# Reshaping a minibinder against putative sporulation initiation phosphotransferase F

The target is a putative sporulation initiation phosphotransferase F from Desulfobacteraceae, possibly a single domain of it.

Target sequence: MPQETEIPVLASHMGNNETVMIIDDVAEQIEIATVILKKLGYRAVSASSGEEAITYLKSASVDILILDMVMEPGMDGLDTYKKILEIHPGQKAVIVSGYAENNRVKQLQRLGATHYVKKPYTIDKIGKALKEALEK

Starting binder: MEEEFKEERREIRLELEVLIEYLRVLVRKFERMRSKGGPTEEEIKEFIKLIIQFVQYFREFVKLMERLEEKKRQ

Folding the sequences together gives this model.
Amino acid sequence: MPQETEIPVLASHMGNNETVMIIDDVAEQIEIATVILKKLGYRAVSASSGEEAITYLKSASVDILILDMVMEPGMDGLDTYKKILEIHPGQKAVIVSGYAENNRVKQLQRLGATHYVKKPYTIDKIGKALKEALEK
Amino acid sequence: MEEEFKEERREIRLELEVLIEYLRVLVRKFERMRSKGGPTEEEIKEFIKLIIQFVQYFREFVKLMERLEEKKRQ
Repeated sequence: MPQETEIPVLASHMGNNETVMIIDDVAEQIEIATVILKKLGYRAVSASSGEEAITYLKSASVDILILDMVMEPGMDGLDTYKKILEIHPGQKAVIVSGYAENNRVKQLQRLGATHYVKKPYTIDKIGKALKEALEK
Repeated sequence: MEEEFKEERREIRLELEVLIEYLRVLVRKFERMRSKGGPTEEEIKEFIKLIIQFVQYFREFVKLMERLEEKKRQ
């Protein structure tokens, strides 16, 4: 009967138009992550480096980051997150990596980026991590 | 029956669309590498990383389909 008769079982994974910034130095990964975020009901913005993300965030804000640990050349994910926290204290983030936990991931987690997703970016995995990271 | 598995079919459709996007991205990158007179070592490493991620995504997709088949038998 209702126009939105679909039971929101997917709502446990769906966003509510929050702005997510993808920080990843691989353009193809940004393309794929953007598709995933739009399907999850998020608004996506992106940065191809830590430096680009910091520049954007000096004049804008986002609700949460998807932050790649490994970015070359330049700042890695930890360096980037530390700088972002100077601009936006308490900035929420999900860490993504193709590799297992290391000391730098542990430092990110101690700074507040407590959720971690091993690549690949499936809708299920990233949707759960974003939802949990956005909730109190 | 169709209502019973509606969420699972939607999830499968969405994940399939992402898998297809991975393929499109891979083909586009391959074509760029071929057309520039040969790839650099870094371009090869990036391409291999994307292939690995695609394979891992495909495996996750197969697992999703197996879960649906298991639910149908219950």

Every structure here, and every verdict on whether a swap helps, harms or preserves binding, is computed rather than measured.

## Round 1: Glu42→Lys

The Glu42→Lys variant's affinity is estimated to be higher than that of the starting binder, making it the incumbent. The contacts do not explain this. Neither side chain at position 42, on the binder's second helix, steadily touches the target, and the only new feature is a like-charge approach of binder Glu46 to target Glu28. Added positive charge may suit this acidic part of the target from a distance.

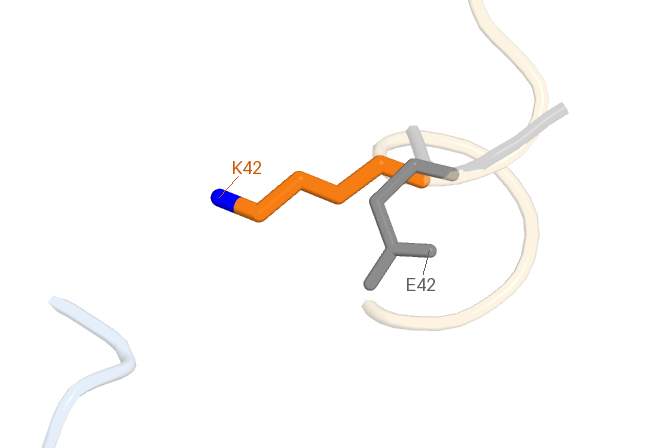
Close-up of Glu42→Lys, with the old side chain gray and the new one orange; target residues, blue in these views, are too distant to appear here. Dashes in these pictures mark polar contacts in a single prediction; the discussion ignores those that don't recur across predictions.

## Round 2: Val25→Gly + Gln56→Asn

Carrying Val25→Gly + Gln56→Asn, the modelled complex appears less stable than the incumbent's. Val25, on the binder's first helix, rests against target Glu28, Glu31 and Ile32, whereas glycine only grazes Glu28 and Ile32. Binder Glu15 also loses its hydrogen bond to the backbone of target Ile123. Asn56 still meets target Pro120, so the likelier culprit is glycine, which removes packing and tends to loosen helices.

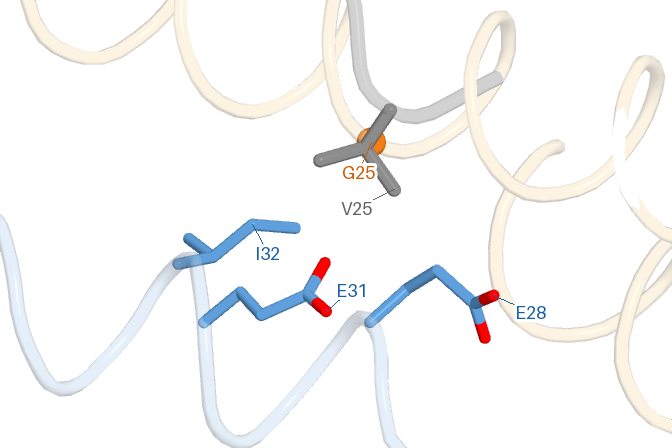
Val25→Gly beside target Glu28, Glu31 and Ile32.

## Round 3: Glu8→Pro + Lys29→Arg

With Glu8→Pro + Lys29→Arg, the predicted strength of binding shrinks. The binder's Lys29 both leans against target Glu28 and forms a salt bridge with it, while arginine keeps only the bridge. Position 8 has no steady target contact either way, but proline could disturb the first helix. Either swap may be responsible.

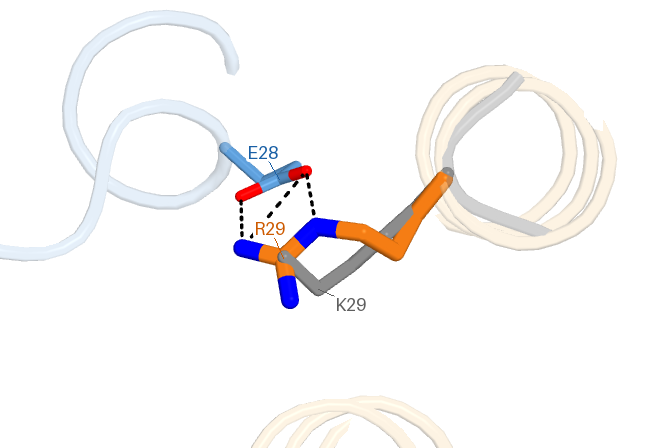
Lys29→Arg beside target Glu28.

## Round 4: Leu14→Ile

In a word, the prediction for Leu14→Ile is worse. Both side chains touch target Leu10, but the neighboring binder residue, Glu15, loses its hydrogen bonds to the backbone of target Ile123 and Asp124. Isoleucine branches close to the main chain, which may nudge the helix enough to spoil these geometrically demanding bonds.

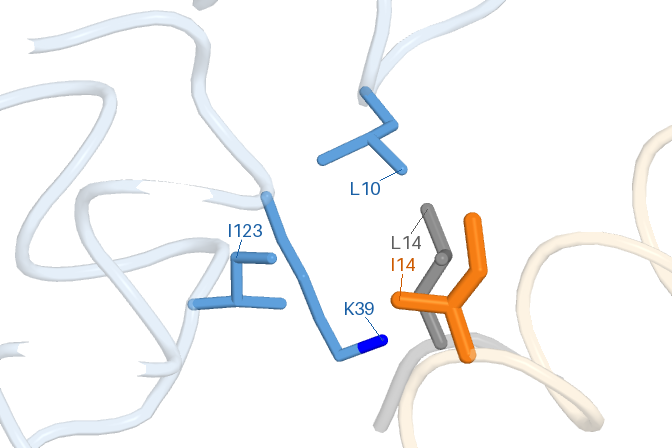
Leu14→Ile with target Leu10, Lys39 and Ile123.

## Round 5: Arg10→Ser + Arg28→Ile

The affinity of the Arg10→Ser + Arg28→Ile variant is estimated to fall below the incumbent's. The binder's Arg28 forms a salt bridge with target Glu31, while the short, uncharged isoleucine finds no lasting partner. Position 10 has no steady contact before or after. The lost charge pair is a plausible cause, although serine is also a weaker helix former than arginine.

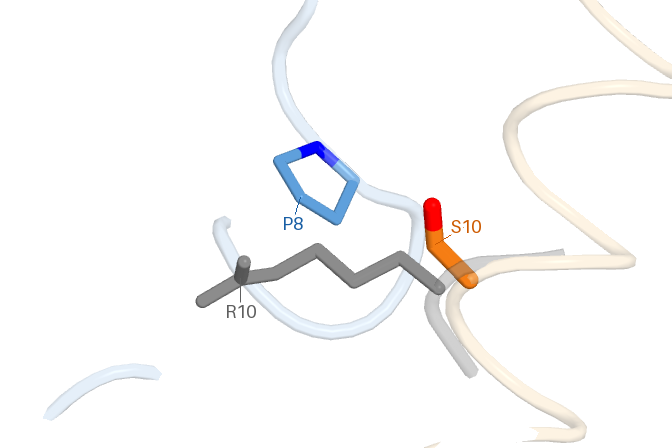
Arg10→Ser near target Pro8.

## Round 6: Glu7→Pro + Tyr22→Gln

With Glu7→Pro + Tyr22→Gln, the computed complex appears about as stable as the incumbent's, and the incumbent stays. Binder position 7 shifts from target Pro8 and Val9 to Gln3 and Pro8, while Gln22 lies against target Ile32 as tyrosine does. Binder Tyr57 gains a hydrogen bond to the backbone of target Ile123. An aromatic ring at position 22 seems dispensable, at least in this combination.

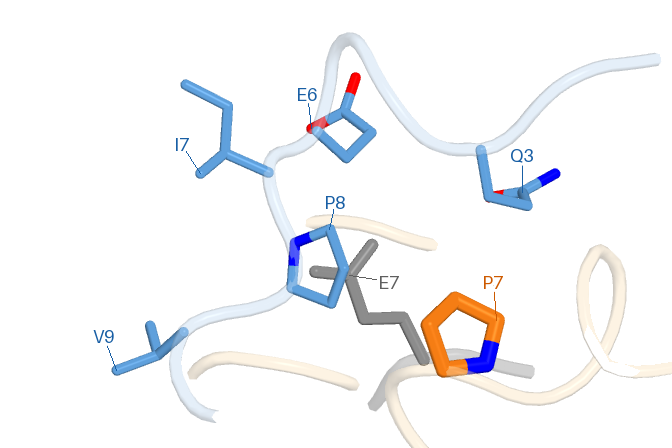
Glu7→Pro with target Gln3, Glu6, Ile7, Pro8 and Val9.

## Round 7: Glu7→Tyr + Arg28→Tyr

For Glu7→Tyr + Arg28→Tyr, binding is expected to weaken. The binder's Tyr7 keeps the contact with target Pro8 but not Val9, and Tyr28 gives up the salt bridge to target Glu31 with nothing in return. As in round 5, an uncharged residue at position 28 accompanies a decline, suggesting that the charge pair matters, though neither round isolates it.

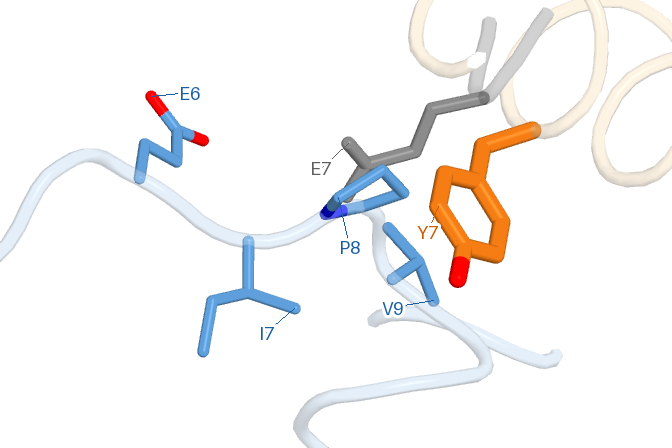
Glu7→Tyr with target Glu6, Ile7, Pro8 and Val9.

## Round 8: Glu11→Tyr + Lys29→Arg

Summed up in a word, Glu11→Tyr + Lys29→Arg is predicted to be worse. The binder's Glu11 touches target Val9 and sits near the like-charged Asp124, whereas tyrosine lies against target Ile123 and Asp124. Arg29 keeps both the packing and the salt bridge with target Glu28. These contacts look reasonable and do not explain the decline. Arg29 is shared with round 3, which makes it a suspect without settling the matter.

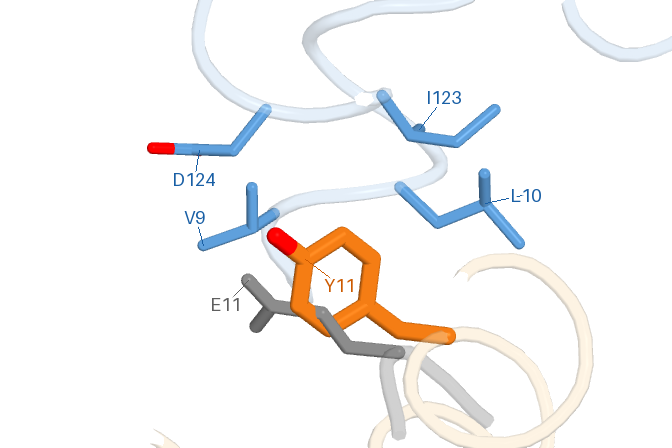
Glu11→Tyr with target Val9, Leu10, Ile123 and Asp124.

## Round 9: Lys6→Arg + Ile20→Ala

The Lys6→Arg + Ile20→Ala variant has a lower estimated affinity than the incumbent. Neither original side chain holds a target contact, and Arg6 merely brushes target Glu6. Elsewhere, binder Glu7 lets go of target Pro8, and binder Val18 of target Lys39. Trimming Ile20 could weaken the binder's own packing and unsettle the interface indirectly.

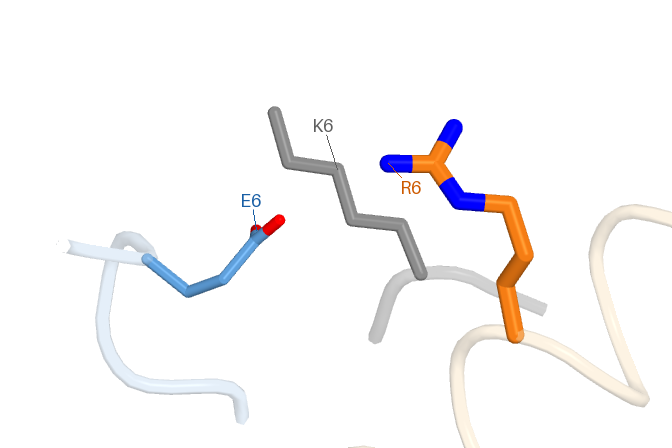
Lys6→Arg near target Glu6.

## Round 10: Lys6→Arg

Carrying Lys6→Arg alone, the modelled complex appears about as stable as the incumbent's, so the swap is not kept. Both side chains are positive, and neither steadily reaches the target. This points to Ile20→Ala as the probable cost in round 9: a residue can apparently matter without touching the target.

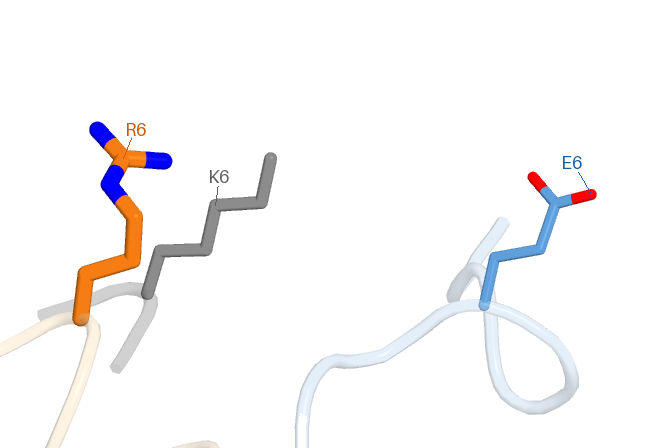
The single swap Lys6→Arg near target Glu6.

## Round 11: Tyr22→Leu + Arg28→Lys

With Tyr22→Leu + Arg28→Lys, the predicted strength of binding shrinks sharply. Yet the binder's Leu22 still meets target Ile32, and Lys28 still forms the salt bridge with target Glu31. Binder Val18 loses touch with target Lys39, which hardly accounts for so large a drop. Since Gln22 is tolerated in round 6, losing the ring is not a sufficient explanation either. Leucine's branched shape may fit poorly, or arginine may offer something beyond its charge.

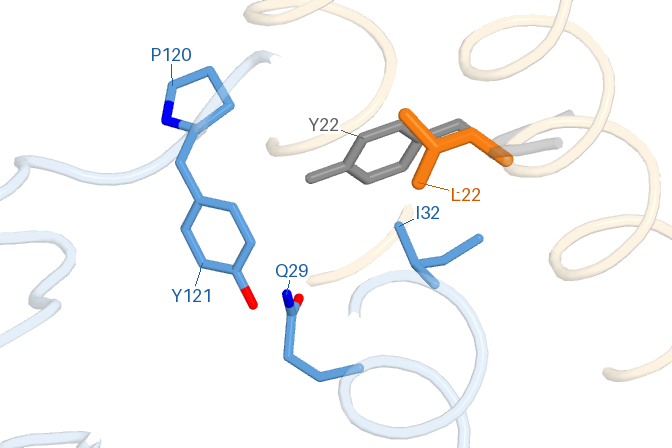
Tyr22→Leu with target Gln29, Ile32, Pro120 and Tyr121.

## Round 12: Gln53→Ser

The one-word forecast for Gln53→Ser is neutral, and the incumbent stands. Gln53, on the binder's second helix, only skims target Gln29, Lys119 and Pro120. Serine makes a hydrogen bond to target Gln29, and binder Tyr57 gains one to the backbone of target Ile123. New hydrogen bonds need not bring a net gain, perhaps because they replace bonds to water.

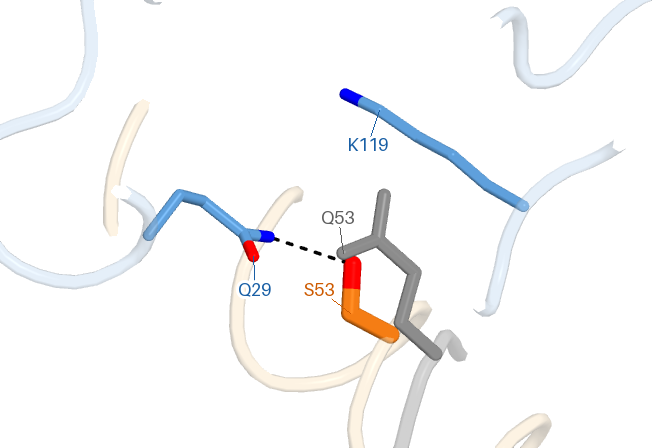
Gln53→Ser with target Gln29 and Lys119.

## Round 13: Leu14→Asn + Glu60→Tyr

The affinity of the Leu14→Asn + Glu60→Tyr variant is estimated to exceed the incumbent's, and it takes over. Binder position 14 trades its contact with target Leu10 for target Lys39, where asparagine both nestles and makes a hydrogen bond, its amide oxygen being a natural partner for lysine. Tyr60 keeps glutamate's contact with target Thr122 but offers a broad ring.

Binder Glu21, Glu46 and Gln53 also settle against target Ile32, Val26 and Pro120, respectively. The fit seems closer along both helices, but the credit cannot be divided between the swaps.

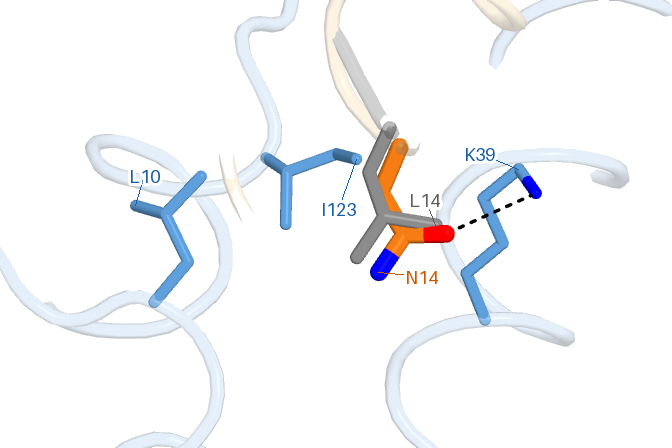
Leu14→Asn with target Leu10, Lys39 and Ile123.

## Round 14: Lys45→Arg

With Lys45→Arg, the computed complex appears about as stable as that of the new incumbent, which stays. Neither side chain at this position on the binder's second helix holds a target contact. The charge is also unchanged, so the target probably senses little difference.

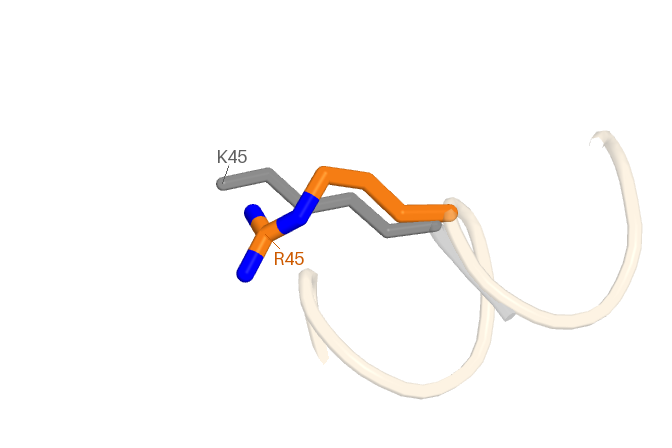
Lys45→Arg, with no target residue near enough to be drawn.

## Round 15: Glu21→Leu + Lys71→Val

For Glu21→Leu + Lys71→Val, the predicted strength of binding persists at about the same level, and the pair is not adopted. The binder's Leu21 keeps the contacts with target Ile32 and Val35 while removing a negative charge beside target Glu31. Val71 gives up lysine's faint contacts with target Thr5, Glu6 and Ile7. Leucine looks the better chemical match, so either both effects are small or they cancel.

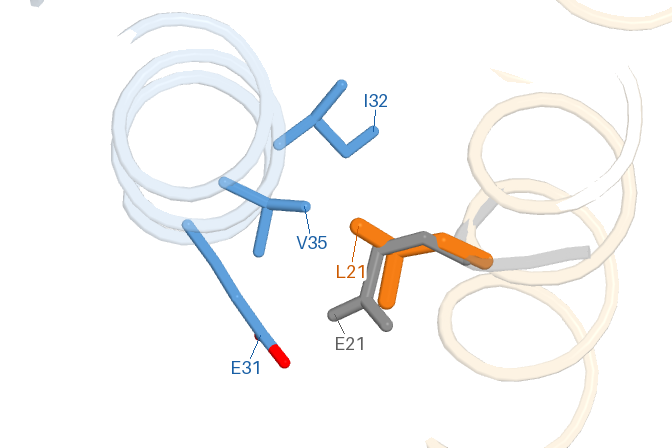
Glu21→Leu with target Glu31, Ile32 and Val35.

## Round 16: Glu21→Ser + Tyr57→His

In a word, Glu21→Ser + Tyr57→His is computed to be worse. The binder's Ser21 reaches target Ile32 but no longer Val35. Tyr57 lies across target Pro120 and Thr122 and hydrogen-bonds to the backbone of target Ile123, whereas the shorter histidine retains only Pro120.

The whole binder shifts. Its Asn14 leaves target Lys39 for Ile123, its Glu15 loses the bond to that isoleucine's backbone, and its Arg10 gains a salt bridge with target Asp124. Shortening both side chains may remove supports that hold the binder in position.

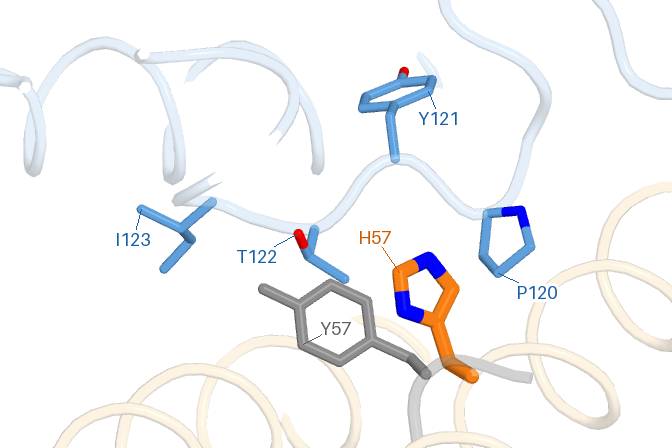
Tyr57→His with target Pro120, Tyr121, Thr122 and Ile123.

## Round 17: Glu11→Leu + Glu21→Leu

The Glu11→Leu + Glu21→Leu variant's estimated affinity is higher than the incumbent's, so both swaps are carried forward. The binder's Glu11 only grazes target Val9 and Leu10, but leucine settles among target Pro8, Val9, Leu10 and Ile123, a nonpolar patch well suited to it. Leu21 again covers target Ile32 and Val35 without the charge conflict at Glu31.

The gain comes even though binder Glu17 and Val25 lose their packing against target Lys39 and Glu31, respectively. Because Leu21 brings no net benefit in round 15, Leu11 is the likelier driver, although it is not tested alone.

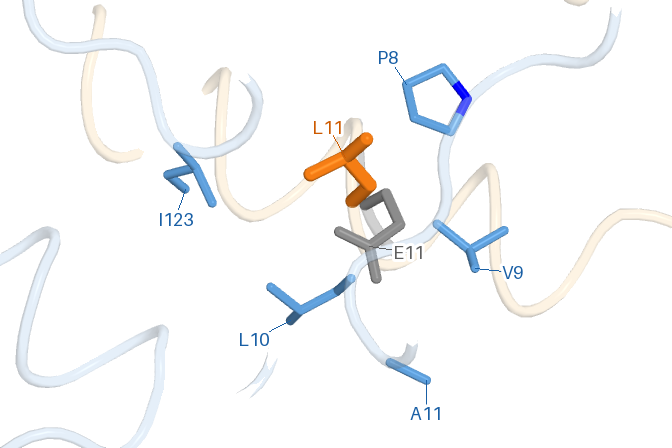
Glu11→Leu with target Pro8, Val9, Leu10, Ala11 and Ile123.

## Round 18: Glu43→Ala + Gln56→Glu

Carrying Glu43→Ala + Gln56→Glu, the modelled complex appears about as stable as the incumbent's, and neither swap is kept. Binder position 43 has no steady target contact in either form. Glu56 rests against target Pro120 just as glutamine does, suggesting that this contact relies on their shared shape more than on charge.

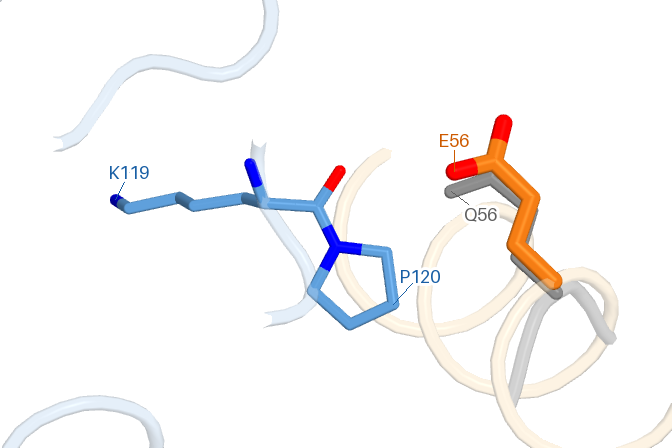
Gln56→Glu with target Lys119 and Pro120.

## Round 19: Glu7→Leu + Lys49→Asp

With Glu7→Leu + Lys49→Asp, the expected strength of binding holds roughly steady, leaving the incumbent in place. Binder position 7 loses its contact with target Val9, and position 49 its light touch on target Tyr99. Binder Leu11 slips away from target Pro8 and Ile123, while binder Lys42 gains a salt bridge with target Asp25. These gains and losses may offset each other.

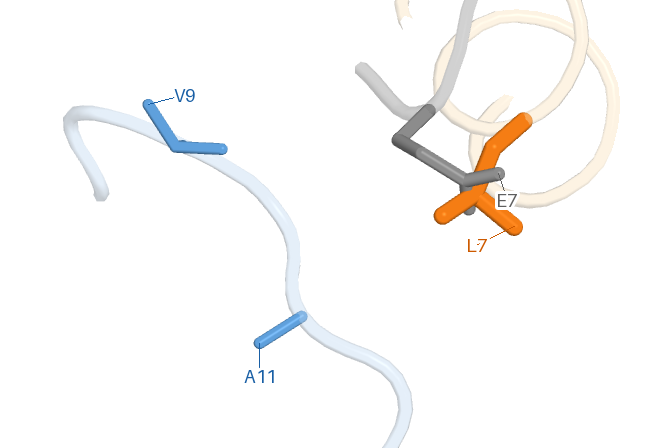
Glu7→Leu with target Val9 and Ala11.

## The resulting design

The best design is the incumbent from round 17, carrying Glu11→Leu + Leu14→Asn + Glu21→Leu + Glu42→Lys + Glu60→Tyr. It is predicted to bind far better than the starting binder, and its interface is modelled with confidence.

Final sequence: MEEEFKEERRLIRNELEVLILYLRVLVRKFERMRSKGGPTEKEIKEFIKLIIQFVQYFRYFVKLMERLEEKKRQ

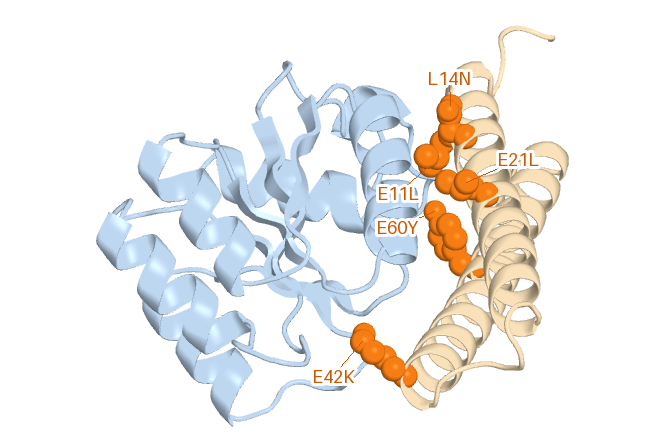
The whole final complex, with the target pale blue, the binder pale orange and the side chains that differ from the start as orange spheres.

## What this target wants from a binder

Along the binder's first helix, the predictions favor compact nonpolar side chains against the target's nonpolar patches. Leu11 sits among target Pro8, Val9, Leu10 and Ile123, Val18 against target Ile36 and Ile123, and Leu21 over target Ile32 and Val35, with Tyr22 and Val25 extending the packing toward target Glu28.

Polar partners complete that face. Binder Glu15 hydrogen-bonds to the backbone of target Ile123 and Asp124, while binder Asn14 and Glu17 engage target Lys39. The target's acidic Glu28 and Glu31 are met by positive side chains at binder Arg28, Lys29 and Arg32.

On the second helix, the predictions favor lysine over glutamate at position 42, and tyrosines at 57 and 60 against the target's stretch from Pro120 to Ile123. Binder positions 6, 43, 45, 49, 53 and 71 appear more forgiving.

The predictions disfavor isoleucine at binder position 14. Mostly on the evidence of paired swaps, they also argue against shrinking Ile20, Val25 or Tyr57, replacing Arg28, or putting arginine at 29, and especially against combining Leu22 with Lys28.